# Side-chain replacements in an antibody Fv modelled against holo-ACP synthase

The target is holo-ACP synthase from an unclassified Spiroplasma.

Target sequence: MNITNSKKMAVGVDIVENKRVKLRDRFIKRILSNNELNIFLMLLTKKRKIEFLAGRWACKEAIYKVVSKNFEFANIDIGYDENGTPIVQTKGLEAISVSISHEKKYTIAIAIL

Starting Fv, with heavy (HC) and light (LC) chains each numbered sequentially: VH: QVQLVQSGAEVKKPGSSVKVSCKASGGSIRLLLISWVRQAPGQGLEWMGWITRLFDSKNYAQKFQGRVIITADESSNTAYMELNSLKSEDTAVYYCAKDPSFYRDSGSSYYYIALDIWGQGTMVTVSS VL: DIVLTQTPLSLPVSLGDQASISCRSSQSIVFLGGDVQLHWYLQKPGQSPKLLIYKVSNRYSGVPDRFSGSGSGTDFTLKISRVEAEDLGVYFCSQVDPGPTITFGAGTKLELK

All structures and binding effects described here are computed predictions, not measurements.

1. The first mutant is HC D105->N, in CDR-H3. Predicted affinity for the target is maintained. The aspartate has no steady contact, and the asparagine only grazes target E82, while HC F102 gains contact with target I39. Removing a negative charge near a glutamate might be expected to help, but this position seems too peripheral to matter. The starting design remains the best so far.

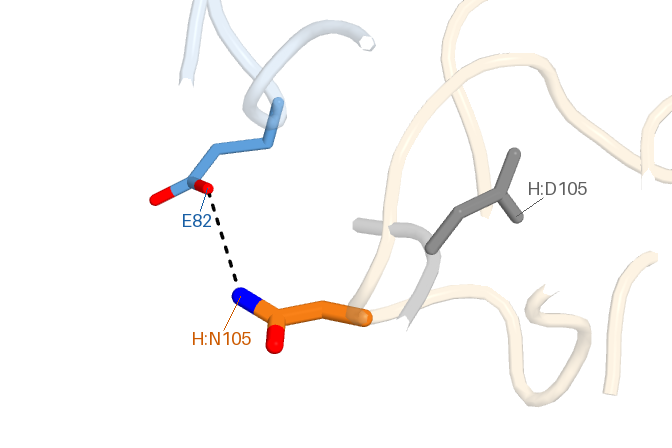
HC D105->N near target E82, with the old binder laid onto the new pose; in the close-ups, old side chains are gray, new ones orange and target residues blue. Each close-up shows one of several predicted models, with close polar atoms joined by dashes; the text counts only contacts that most of the models share.

2. Predicted binding by the CDR-H1 mutant HC L31->I resembles that of the best design so far. Both isomers rest against E82 in a target loop, and HC F102 again reaches target I39. The branch point of the side chain appears unimportant, and leucine stays.

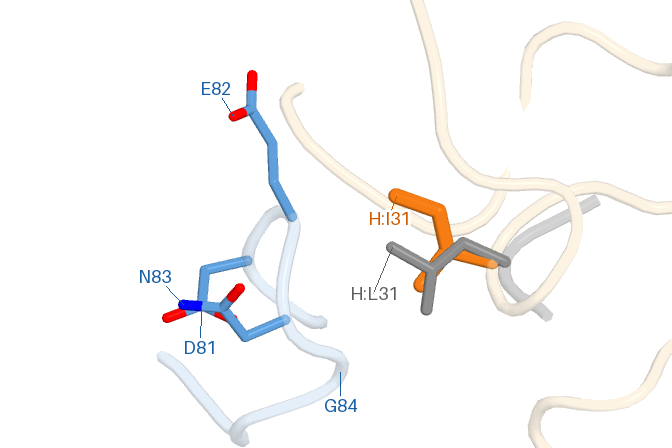
HC L31->I beside target D81, E82, N83 and G84.

3. The model estimates that HC W50->Y, in CDR-H2, diminishes binding. Tryptophan lies against M42 on a target helix, whereas the mutant cannot be placed on the target with confidence. Methionine associates well with aromatic faces, and the smaller, more polar phenol may cover it less well than the indole. Tryptophan is kept.

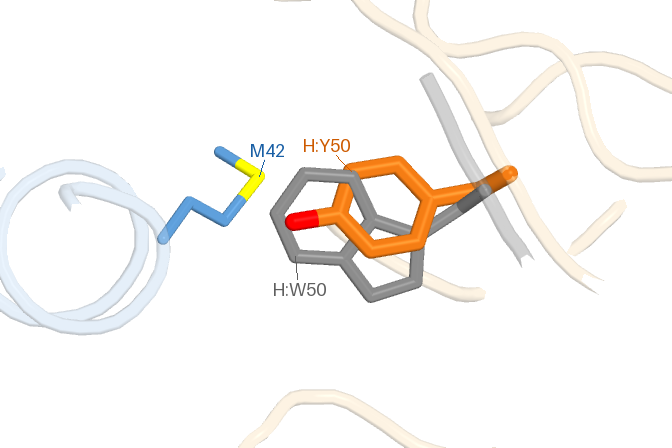
HC W50->Y with target M42.

4. Next is HC F55->Y, also in CDR-H2. Predicted affinity falls sharply. Phenylalanine nestles against target I39, L43 and Y80, and its backbone hydrogen-bonds to target R48. The mutant has no reliable pose, so the cause can only be inferred: this largely nonpolar site may offer a hydroxyl neither room nor a partner. The replacement is rejected.

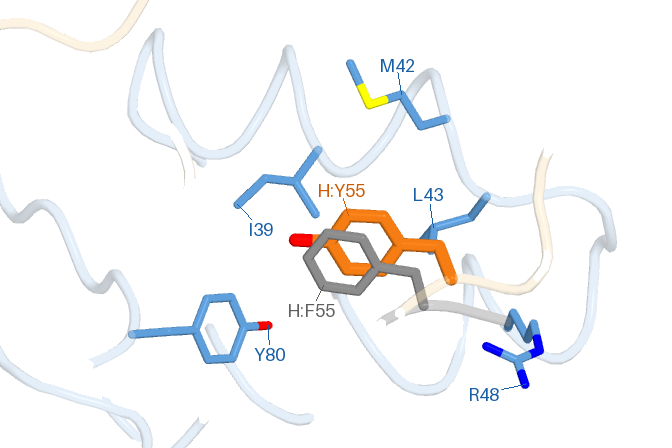
HC F55->Y among target I39, M42, L43, R48 and Y80.

5. The CDR-H3 mutant HC F102->Y is predicted to bind about as well as the best design so far. Phenylalanine contacts target M42, and tyrosine contacts both M42 and I39. The hydroxyl that is so costly at HC 55 is tolerated here, perhaps because it can remain solvated. It brings no evident benefit and is not adopted.

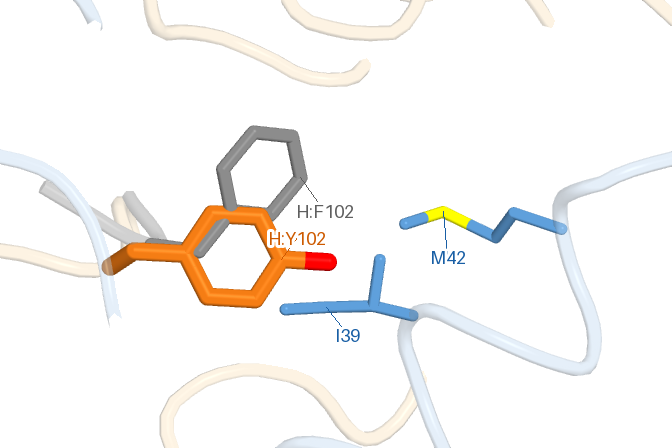
HC F102->Y with target I39 and M42.

6. By the model's estimate, combining HC S57->F in CDR-H2 with LC F31->L and LC D35->L in CDR-L1 greatly weakens binding. Originally, the serine hydrogen-bonds to the backbone of target M42, the phenylalanine leans on target L41, and the aspartate skims target N34 and N38. No dependable pose emerges for the mutant. Losing the serine hydroxyl or the aromatic ring could be responsible, but the effects cannot be separated. All three are discarded.

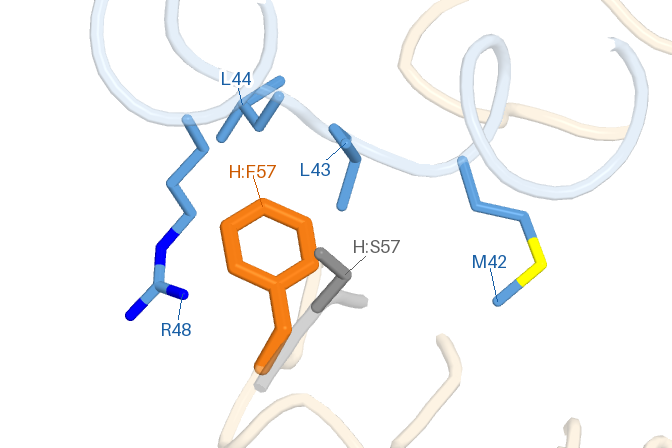
HC S57->F with target M42, L43, L44 and R48.

7. The replacement LC G33->P lies in CDR-L1. Predicted affinity worsens. Glycine brushes target N34 and L37, while proline brushes target K29 instead, and HC F102 picks up target I39. Such faint contacts do not explain the loss. Proline may exclude a loop conformation open to glycine, which is retained.

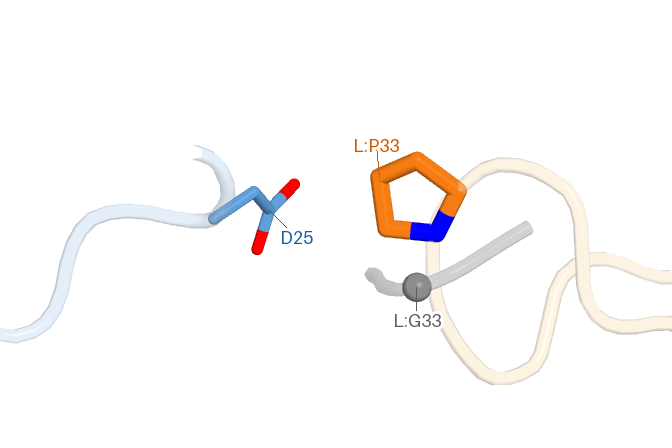
LC G33->P near target D25, with the old binder laid onto the new pose.

8. Computed binding by the CDR-H3 mutant HC Y110->F is on a par with the best design so far. Tyrosine rests on N35 in a target helix and hydrogen-bonds to it through the backbone. Phenylalanine makes only a glancing contact there. The hydroxyl thus seems dispensable, but with nothing gained, tyrosine stays.

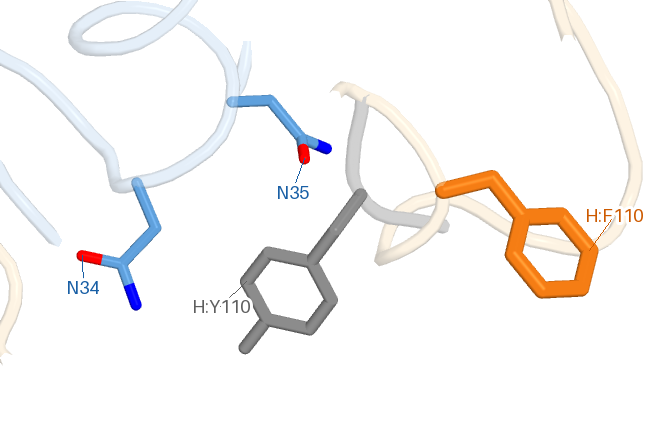
HC Y110->F beside target N34 and N35.

9. The model estimates that HC R104->F, in CDR-H3, reduces binding. Arginine only just reaches target Y80 and Q89, whereas phenylalanine settles against Q89. However, the pose shifts, and LC L32 loses its contacts with target K29 and L37. The local gain appears to be outweighed by the loss on the other chain, and the mutant is dropped.

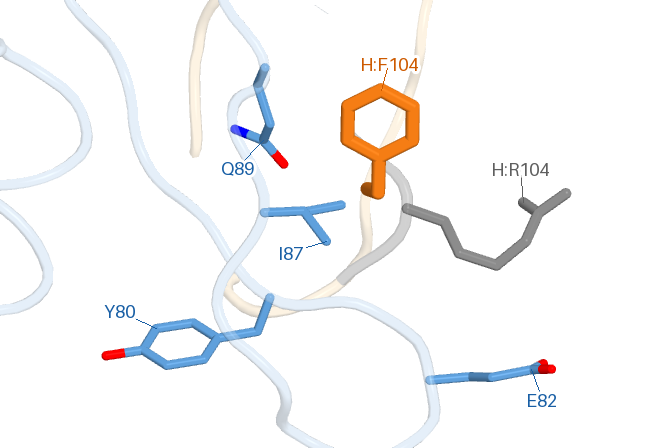
HC R104->F with target Y80, E82, I87 and Q89.

10. This mutant joins HC D56->Y in CDR-H2, LC L32->F in CDR-L1 and LC P98->Y in CDR-L3. Predicted affinity declines. HC Y56 preserves the backbone hydrogen bond to target R48. LC F32 adds target D25 and I28 to the leucine's contacts with K29 and L37, and HC W50 reaches target L44. LC Y98, however, largely loses the proline's contact with target L41. That loss may contribute, although no replacement can be singled out, and none is kept.

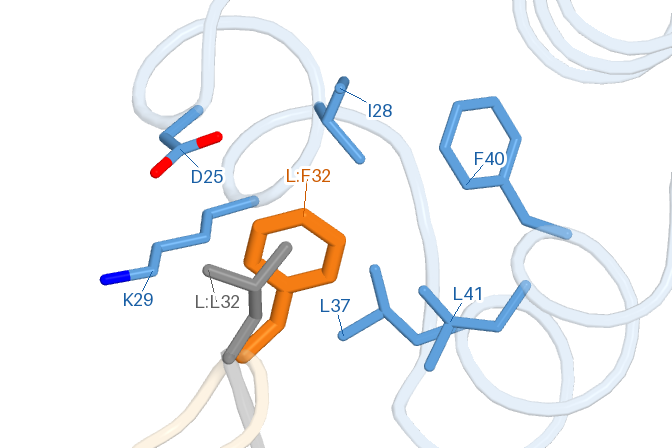
LC L32->F among target D25, I28, K29, L37, F40 and L41.

11. Predicted binding by the HC L31->A mutant matches that of the best design so far. Alanine gives up most of the contact with target E82, while HC W50 gains target L44 and HC L54 gains target G84. Since leucine, isoleucine and alanine fare alike, this side chain probably contributes little. Leucine remains.

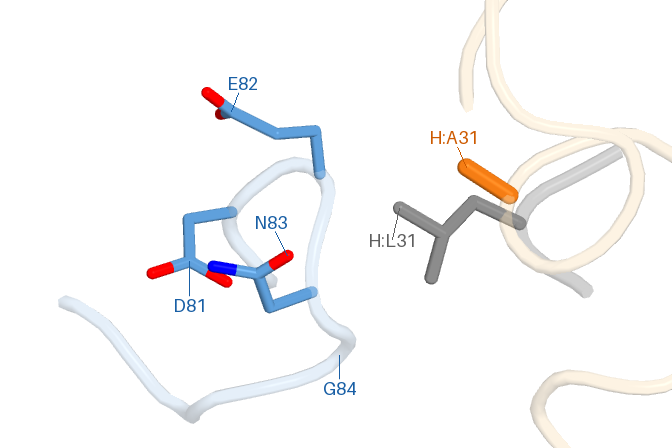
HC L31->A beside target D81, E82, N83 and G84.

12. In the model, HC K58->V in CDR-H2 leaves binding essentially unchanged. Both residues sit at the fringe of target L44. HC W50, S57 and N59 close in on that leucine without evident benefit, and the lysine's charge seems to matter little. The starting design is still the best so far.

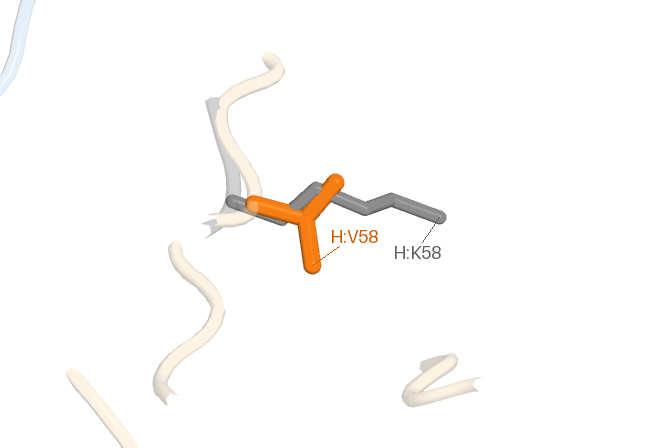
HC K58->V, with no target residue close enough to be drawn.

13. The next replacement is HC S109->T, in CDR-H3. Predicted affinity improves. Both residues hydrogen-bond through the backbone to target N35, so the local contacts do not account for the gain. LC L32 now also meets target I28, suggesting that the β-branched threonine subtly alters how the Fv sits. This mutant becomes the best design so far.

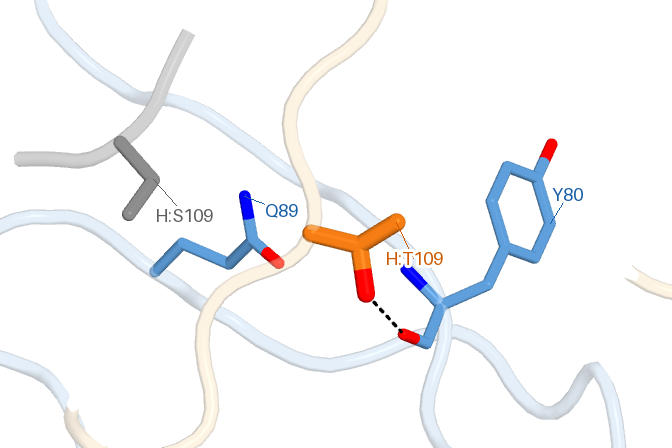
HC S109->T near target Y80 and Q89, with the old binder laid onto the new pose.

14. Predicted binding by the mutant combining HC L54->F, HC T109->S and HC I113->F surpasses that of the best design so far. In CDR-H2, F54 extends the leucine's contact with target Y80 to target G84. In CDR-H3, F113 covers target N38 as well as M42, which the isoleucine already contacts. The restored S109 keeps its backbone bond to target N35 and adds one to target Q89. It also lies against target Y80, hydrogen-bonding to that residue's backbone through both its own backbone and its hydroxyl. The starting serine lacks these extra contacts, so the new rings may help reposition the loop, although no replacement is isolated. All three are carried forward.

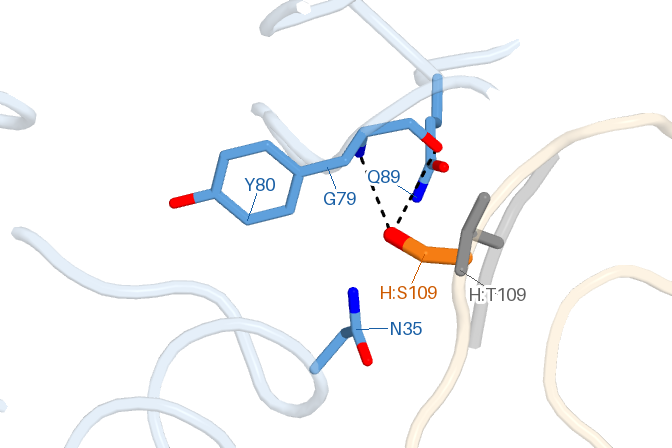
HC T109->S with target N35, G79, Y80 and Q89.

15. The model estimates that HC S57->A greatly diminishes binding. Serine hydrogen-bonds to the backbone of target M42 and now also rests on target L44, while alanine hardly reaches either. Farther away, HC S108 loses contact with target Q89, and HC S109 loses hydrogen bonds to target N35 and Y80. The hydroxyl therefore appears to anchor more than its own loop, which also fits mutant 6, where it is likewise absent. Serine is retained.

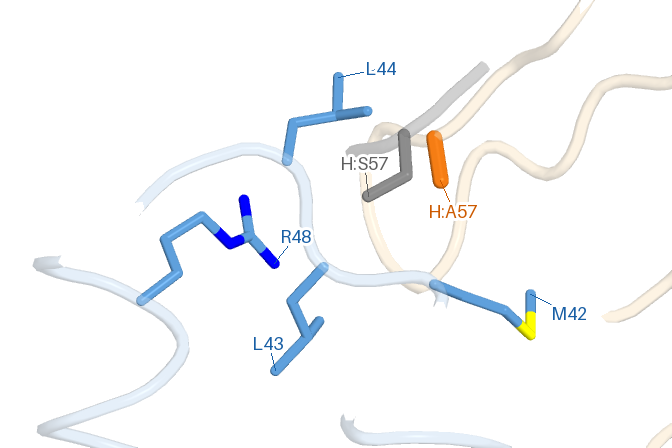
HC S57->A with target M42, L43, L44 and R48.

16. The replacement HC T52->I falls in CDR-H2. Predicted affinity rises. Neither residue does more than graze target M42, but HC R30 in CDR-H1 gains a hydrogen bond to the backbone of target N83. The effect is probably indirect, with the larger, nonpolar side chain perhaps adjusting how the loops fit together. This is now the best design so far.

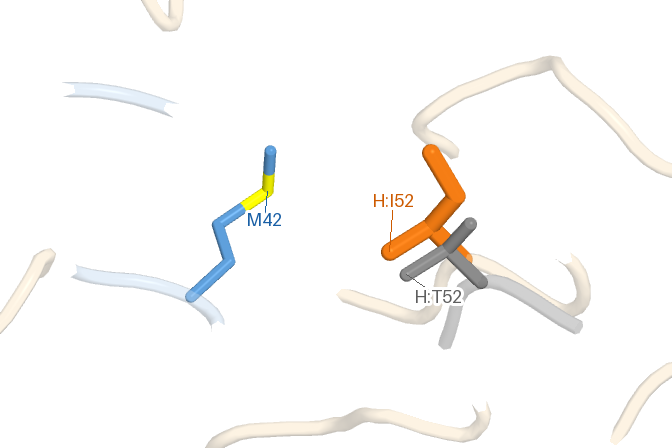
HC T52->I near target M42.

17. Predicted binding by the HC D56->Q mutant is comparable to that of the best design so far. At this stage, aspartate forms a salt bridge with target R48 in addition to its backbone hydrogen bond. Glutamine keeps the backbone bond, lies along the arginine and hydrogen-bonds to it through the side chain. A neutral polar partner apparently serves as well as a charged one, and aspartate stays.

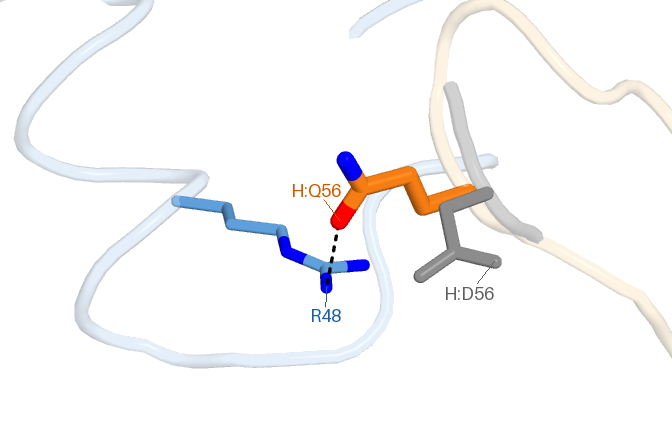
HC D56->Q with target R48.

The best design overall is mutant 16, which differs from the start by HC T52->I, HC L54->F and HC I113->F. It is predicted to bind far better than the starting design, and its interface is modelled with confidence.

Final sequence: VH: QVQLVQSGAEVKKPGSSVKVSCKASGGSIRLLLISWVRQAPGQGLEWMGWIIRFFDSKNYAQKFQGRVIITADESSNTAYMELNSLKSEDTAVYYCAKDPSFYRDSGSSYYYFALDIWGQGTMVTVSS VL: DIVLTQTPLSLPVSLGDQASISCRSSQSIVFLGGDVQLHWYLQKPGQSPKLLIYKVSNRYSGVPDRFSGSGSGTDFTLKISRVEAEDLGVYFCSQVDPGPTITFGAGTKLELK

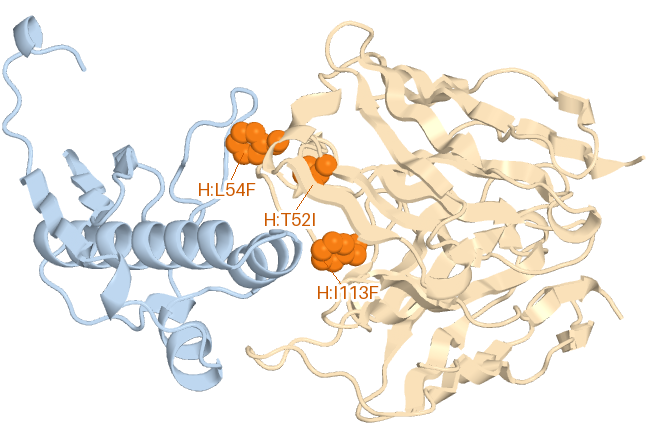
The final complex, with the target pale blue, the binder pale orange and the side chains that differ from the start as orange spheres.

Against this target, the predictions favor a nonpolar, largely aromatic enclosure for its helical M42, supplied by HC L33, W50, F55, Y111 and F113. Tryptophan is preferred to tyrosine at HC 50, and the site formed by target I39, L43 and Y80 strongly prefers phenylalanine to tyrosine at HC 55. The phenylalanines at HC 54 and 113 are favored as part of a combination, and isoleucine at HC 52 is favored over threonine. On the light chain, F31, P98 and P100 cover target L41, while L32 meets target I28 and L37.

Around this core, the predictions favor well-placed hydrogen bonds. The clearest need is the hydroxyl of HC S57, directed at the backbone of target M42. A small hydroxyl-bearing residue suits HC 109, near target N35, Y80 and Q89, and either aspartate or glutamine at HC 56 suits target R48. HC 31, 58, 102, 105 and 110 tolerate the replacements tried. Besides tyrosine at HC 50 or 55 and alanine at HC 57, the predictions disfavor proline at LC 33 and phenylalanine at HC 104, where a closer local contact comes with a shift of the whole pose.